Side-chain substitutions in a minibinder for a DUF4911 protein

The starting design was a helical minibinder of 94 residues, modelled with its first and third helices lying against a DUF4911 domain-containing protein from Desulfovibrionaceae.

Target sequence: MAKKRTRKPRPPLPAPSWSSMLYARIDKKYIGMFRFLLEAQDNLGYASVVDNYECILKITFSPHQEREMRAFLKGMQTTIPFEVFERPAT

Starting binder: SPAEREKRRTKRRYLRRIAVDILAFAAFAQAVKEADRSAPGELARLKAEAERLGRRLFPTLREARRRVDDPDFREFVDFVTDVATENARTLRRQ

Folding the sequences together gives this model.
């Protein structure tokens, strides 16, 4: 529901700074809670499911808010078990 | 519709309150768990903060569940309640 409401067609082609993306490996049962908690943060970012089988979310945010996003995720990890990782370097 | 707009506003208000409270509560619960291995007195302060948050959080969860007729939101609230309950049990053990 919250994920795809009102949104216009997909945002512009691949974000100009992939450094504004993080990934989370998270059990499916926590995805709803993850999204609601992130939604509660005014305009911090959003999550989209990248791989249902591997339980991977992509977390998209402004490069200007990277510190805030990382702090939020660290705080949320005390409530919800998940791992955060950067896109694989190689 | 006016009723739908009011429902969305009410849900968002509870969502924001719950998000702040559960994240703080879990952080204090974790800190209490770790404080058993650190400074004297810090445990008492952390327990007091967690207790204060719990006294606010649990009624808020019950009220939010009662007042917002939205199945997805109620499922979220139920899940947060379970998480908060596990943290409360950990705190009482300390």
């Amino acid at each position: 529901m919250a994920k795809k409401r009102t949104r216009k067609p997909r945002p512009p082609l691949p974000a100009p700074s992939w450094s504004s993306m993080l990934y989370a490996r998270i059990d499916k049962k926590y995805i709803g809670m993850f999204r609601f908690l992130l939604e509660a943060q005014d305009n911090l970012g959003y999550a989209s499911v990248v791989d249902n089988y591997e339980c991977i979310l992509k977390i998209t945010f402004s490069p200007h808010q990277e510190r805030e996003m990382r702090a939020f995720l660290k705080g949320m990890q005390t409530t919800i078990p998940f791992e955060v990782f950067e896109r694989p370097a190689t | 519709s006016p009723a739908e707009r009011e429902k969305r506003r009410t849900k968002r208000r509870y969502l924001r309150r719950i998000a702040v409270d559960i994240l703080a509560f879990a952080a204090f619960a974790q800190a209490v768990k770790e404080a058993d291995r650190s400074a004297p007195g810090e445990l008492a302060r952390l327990k007091a903060e967690a207790e204060r948050l719990g006294r606010r959080l649990f009624p808020t969860l019950r009220e939010a569940r009662r007042r917002v007729d939205d199945p997805d939101f109620r499922e979220f609230v139920d899940f947060v309640t379970d998480v908060a309950t596990e943290n409360a049990r950990t705190l009482r053990r300390q």

On binder helix 1, Leu15 rested against target Phe36, Glu39 and Ala40, while Arg12 and Arg16 formed salt bridges to target Glu39 and Asp42, respectively. Farther along, Leu23 met target Phe72 and Met76, and Ala26 met target Thr79. On binder helix 3, Phe76 covered target Met33, Phe36 and Leu37. Its neighbors Phe79, Val80 and Val83 gathered around target Met33, with Phe79 also reaching target Tyr30.

All structures and outcomes here were computed by a prediction model, and none was measured in an assay. Each variant was compared with its parent, the best design up to that point.

The first variant combined Leu15Gly and Arg16Val, and the modelled interaction got weaker. No reliable pose emerged. Glycine removed the side chain that had covered target Phe36 and Ala40, and valine could not pair with target Asp42. Both also suit helices less well than the residues they replaced, so either could have been responsible.

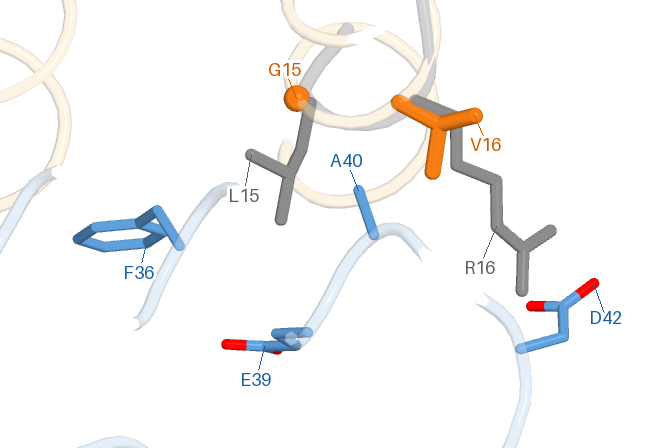
Leu15Gly and Arg16Val overlaid on the parent's pose by target Phe36, Glu39, Ala40 and Asp42, with old side chains gray, new ones orange and target residues blue. These views use one predicted model apiece and draw its polar contacts as dashes; only those that persist from model to model count as bonds in the text.

Asp82Glu, on helix 3, was computed to be strongly favorable, and this variant became the parent. The contacts did not explain the gain: neither acid touched the target consistently, and binder Arg12 lost its bridge to target Glu39. Glutamate's greater preference for helices may have contributed.

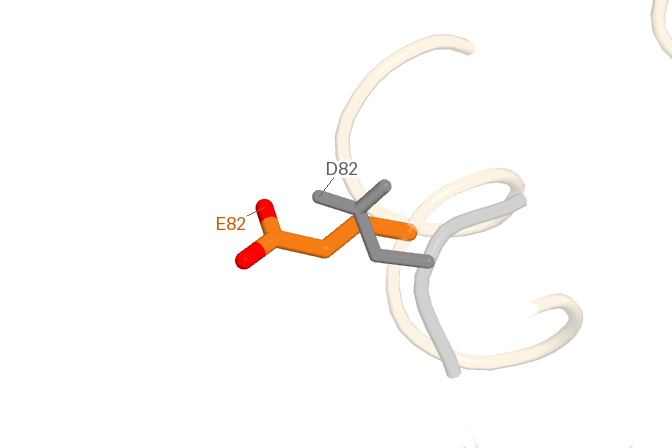
Asp82Glu, with no target residue near enough to be drawn.

Phe76Trp made the design much less likely to bind, by the model, which could no longer place it with confidence. Tryptophan kept the aromatic character, but its larger ring probably fitted poorly against target Met33, Phe36 and Leu37.

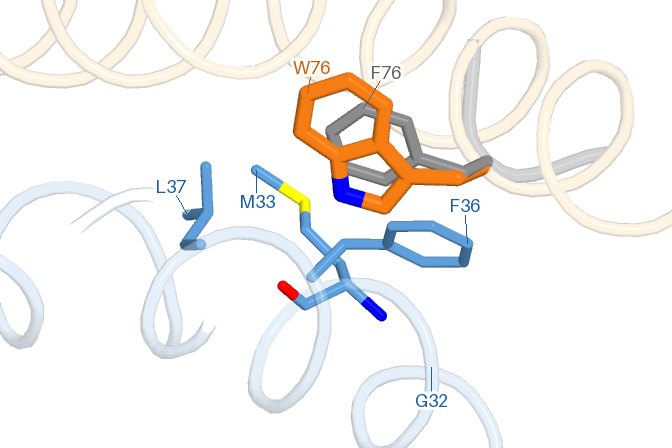
Phe76Trp overlaid on the parent's pose by target Gly32, Met33, Phe36 and Leu37.

With Arg12Ala and Leu15Val together, the modelled interaction became far weaker and the pose uncertain. Alanine removed the charge of Arg12, which in this parent paired with target Asp42. Valine, shorter than leucine, may also have failed to span target Phe36, Glu39 and Ala40. The two effects could not be separated.

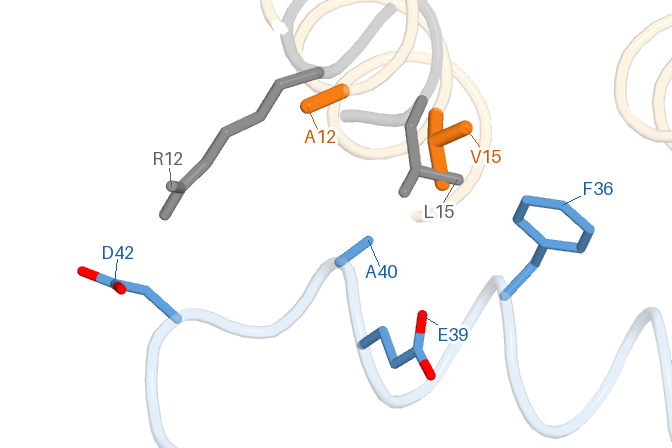
Arg12Ala and Leu15Val beside target Phe36, Glu39, Ala40 and Asp42.

Phe76Asp was computed to be highly unfavorable, leaving no well-defined complex. A short, charged side chain replaced the ring on target Met33, Phe36 and Leu37. This presumably sacrificed hydrophobic packing and added the cost of pulling a carboxylate out of water.

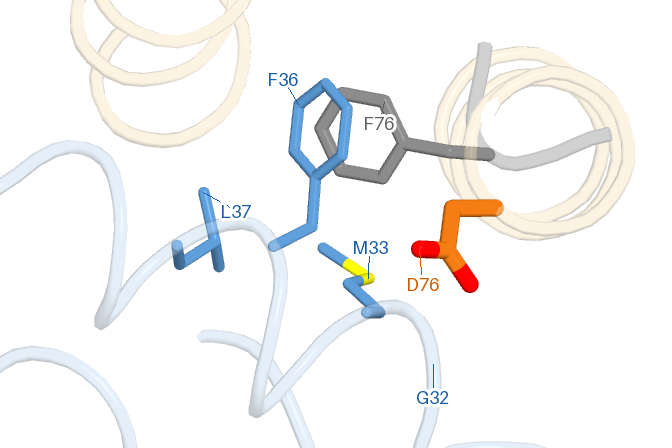
Phe76Asp beside target Gly32, Met33, Phe36 and Leu37.

Pairing Arg16Asn with Phe76Ile greatly weakened the predicted interaction, and the binder's placement became unreliable. Asparagine lacked the charge for a bridge to target Asp42. Isoleucine remained hydrophobic but offered no flat ring to the patch around target Phe36. Either loss may have mattered.

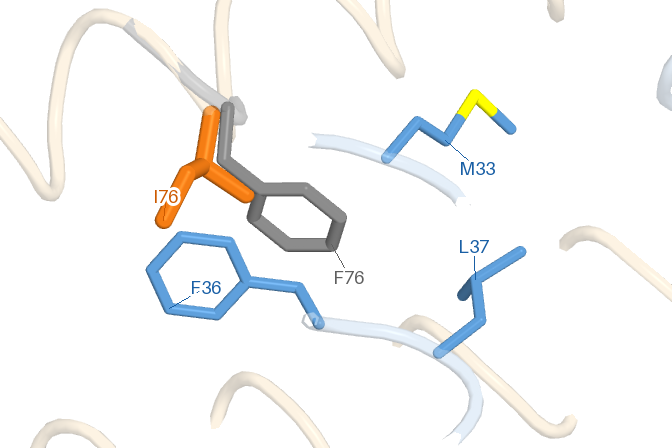
Phe76Ile overlaid on the parent's pose by target Met33, Phe36 and Leu37.

The variant carrying Ala26Tyr and Asp72Val was far less likely to bind, by the model, and had no dependable pose. Binder Ala26 had sat against target Thr79, whereas binder Asp72 had only grazed target Phe36. Crowding by the bulky tyrosine was a plausible cause, though it was not tested alone.

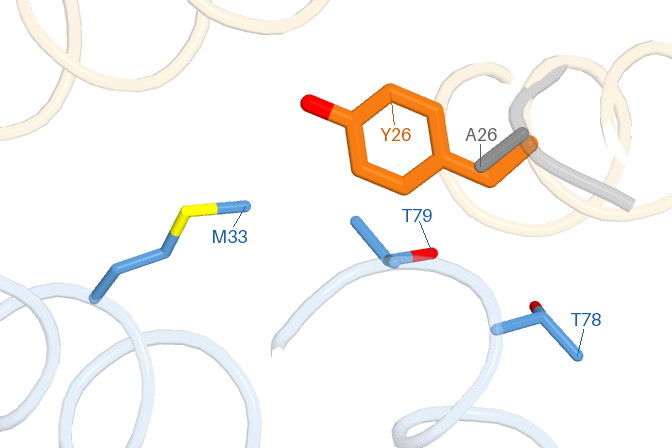
Ala26Tyr overlaid on the parent's pose by target Met33, Thr78 and Thr79.

Val80Leu sharply weakened the modelled interaction and left the docking in doubt. Valine had lain directly against target Met33. Leucine adds only one carbon but branches farther from the backbone, so the result suggested a snug site where shape mattered as well as hydrophobicity.

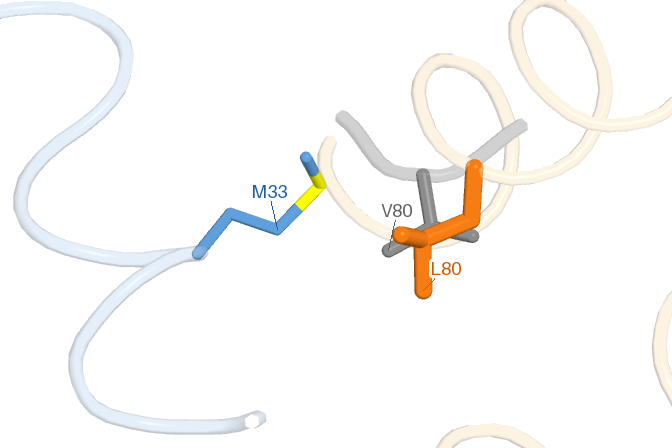
Val80Leu beside target Met33.

Arg16Lys with Phe28Ala, both on helix 1, was computed to be favorable, and both substitutions were carried forward. Lysine preserved the positive charge and the salt bridge to target Asp42, while position 28 made no persistent target contact before or after. The contacts therefore showed neither why the pair helped nor which member deserved the credit.

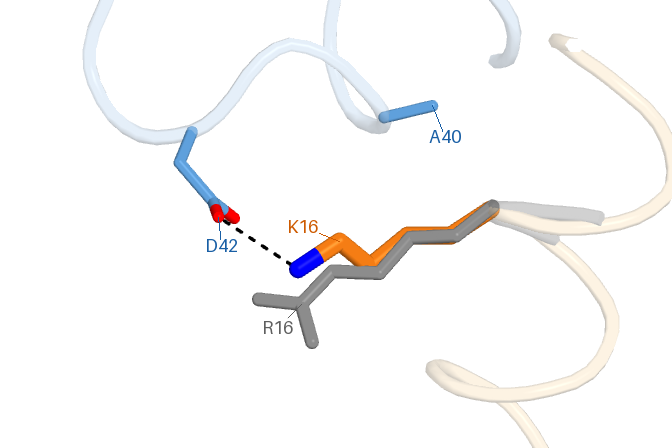
Arg16Lys beside target Ala40 and Asp42, with the previous binder overlaid on the new pose.

In this parent, Leu15Ala made predicted binding much less likely, and the model settled on no clear arrangement. Alanine favors helices, so the probable cause was lost packing: a methyl group could not cover target Phe36, Glu39 and Ala40 as leucine had.

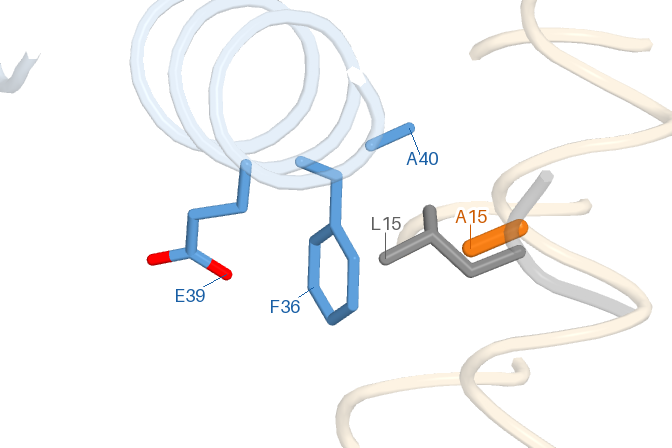
Leu15Ala beside target Phe36, Glu39 and Ala40.

Lys11Val and Leu15Tyr together were computed to be very unfavorable, with no trustworthy pose. Binder Lys11 had only brushed target Phe36, so suspicion fell mainly on tyrosine, which may have been too large for the leucine site. An effect of valine could not be excluded.

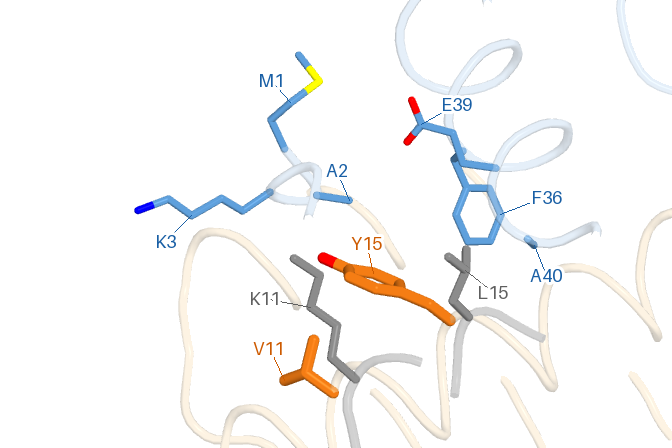
Lys11Val and Leu15Tyr with target Phe36, Glu39, Ala40 and the target's N-terminal residues.

When Lys16Met was combined with Phe76Val, the modelled interaction got much weaker and the complex was poorly defined. Methionine resembled lysine in length but brought no charge to target Asp42. Valine, meanwhile, offered much less surface than phenylalanine to target Met33, Phe36 and Leu37. Both changes may have contributed.

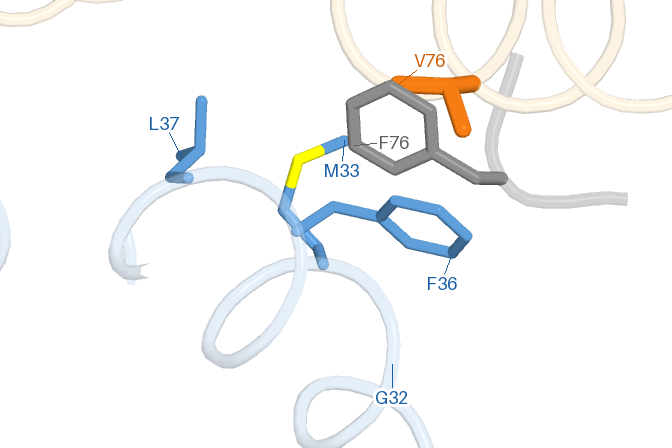
Phe76Val beside target Gly32, Met33, Phe36 and Leu37.

Phe79Leu with Asn87Lys, both on helix 3, made the design more likely to bind, by the model, and it became the parent. Leucine kept the contacts that phenylalanine had by then made with target Lys29, Tyr30 and Met33. Where Asn87 had found no lasting partner, lysine hydrogen-bonded to the backbone of target Thr78 and Thr79 and leaned on the latter. Those threonines ended a helix, where exposed carbonyls generally welcome a positive group.

Binder helix 1 also picked up contacts, Ile22 with target Leu37, Leu23 with target Phe72 and Ala26 with target Thr78. The lysine bonds offered a reasonable explanation for the gain, but neither substitution was isolated.

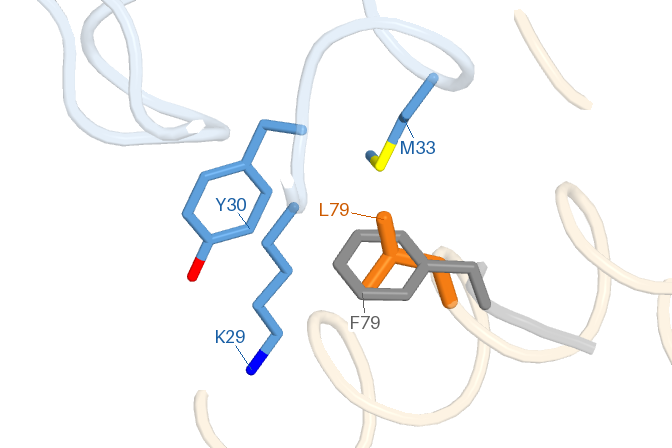
Phe79Leu beside target Lys29, Tyr30 and Met33.

The reversion Glu82Asp left the modelled interaction essentially unchanged, and the parent was retained. Glu82 had by now formed a salt bridge to target Lys29. The shorter aspartate lost it, and binder Leu79 also lost touch with that lysine. These contacts appeared dispensable here, and glutamate's earlier advantage evidently depended on the surrounding sequence.

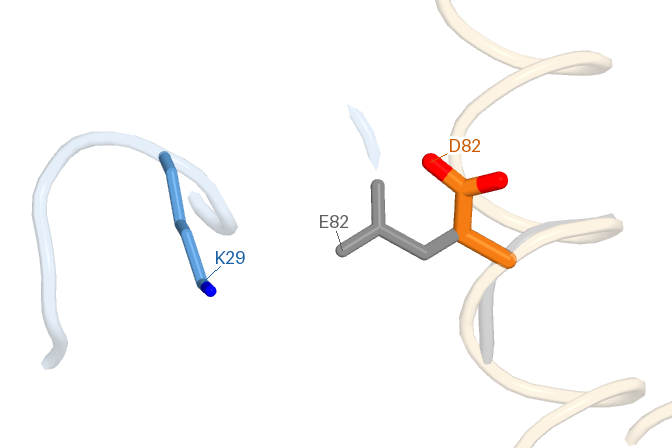
Glu82Asp beside target Lys29.

Lys16Ala with Phe76Ile was computed to be unfavorable. Target Asp42 lost its bridges to both Lys16 and Arg12 of the binder. Isoleucine touched target Gly32 and Phe36 but no longer reached Met33 or Leu37. New contacts from binder Ile18 to target Phe36 and binder Val83 to target Thr79 apparently did not offset the combined losses.

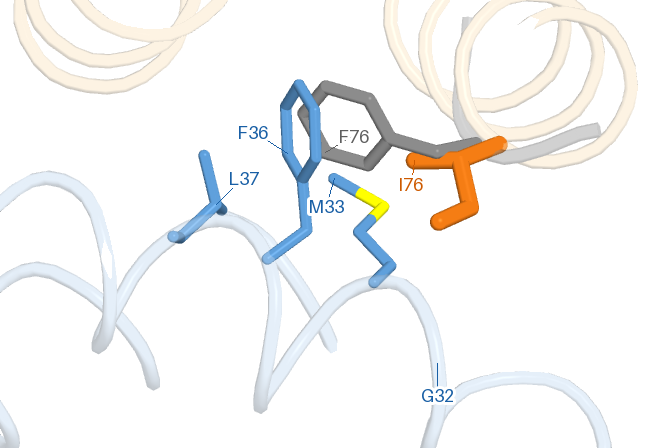
Phe76Ile beside target Gly32, Met33, Phe36 and Leu37.

Phe76Arg and Glu82Gln together gave a far weaker modelled interaction. Arginine stayed against target Phe36 and bridged to target Glu39, but gave up Met33 and Leu37. Glutamine lost the bridge to target Lys29. Although binder Val80 gained target Phe36, binder Ala26 and Gln30 parted from target Thr78, and binder Leu79 from target Lys29. Since the Lys29 contacts had seemed expendable, arginine was the likelier cause.

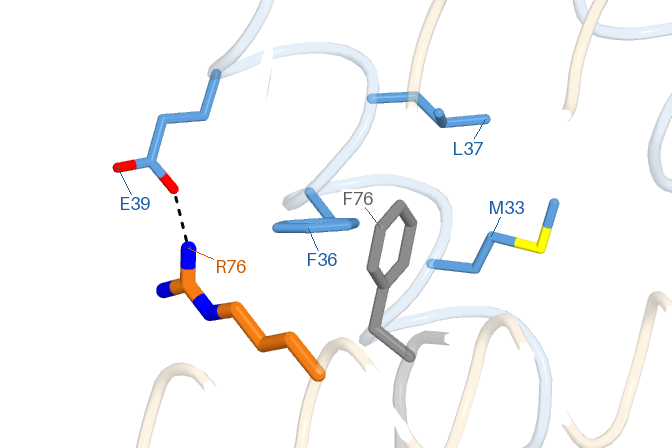
Phe76Arg beside target Met33, Phe36, Leu37 and Glu39.

The best design overall carried Arg16Lys, Phe28Ala, Phe79Leu, Asp82Glu and Asn87Lys. Its interface was confidently predicted, and by the model it was far more likely to bind than the starting design.

Final binder: SPAEREKRRTKRRYLKRIAVDILAFAAAAQAVKEADRSAPGELARLKAEAERLGRRLFPTLREARRRVDDPDFREFVDLVTEVATEKARTLRRQ

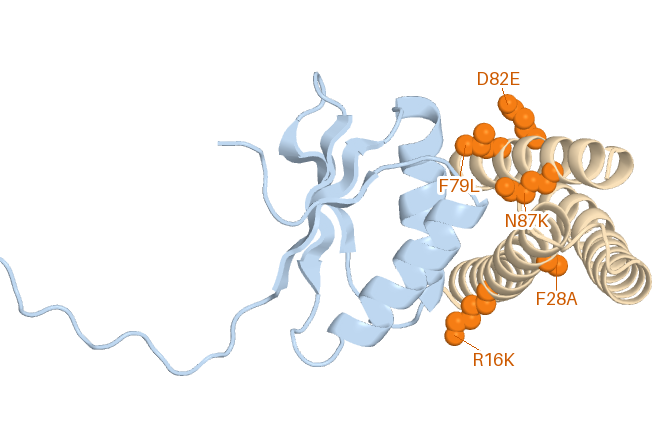
The final complex, with the target pale blue, the binder pale orange and side chains that differ from the start as orange spheres.

Against this target, the predictions favored closely fitted hydrophobic side chains along the helix running through target Met33, Phe36, Leu37 and Ala40. The clearest preferences were leucine at binder position 15, phenylalanine at 76 and valine at 80. Position 79 accepted leucine or phenylalanine. Binder Ile22, Leu23, a small Ala26 and Val83 extended the packing toward target Phe72, Met76, Thr79 and Ile80, though their separate contributions were untested.

Around this core, the favored designs placed positive side chains at binder positions 12 and 16 near target Asp42, and lysine at 87 by the backbone of target Thr78 and Thr79. Support for these came only from paired substitutions. Glutamate at binder position 82 helped greatly in one background and made little difference in another. The predictions argued against shrinking Leu15, enlarging Val80, or making Phe76 larger or charged. With less certainty, they also discouraged aliphatic residues at 76, bulky rings at 15 or 26, and removal of the charges facing target Asp42.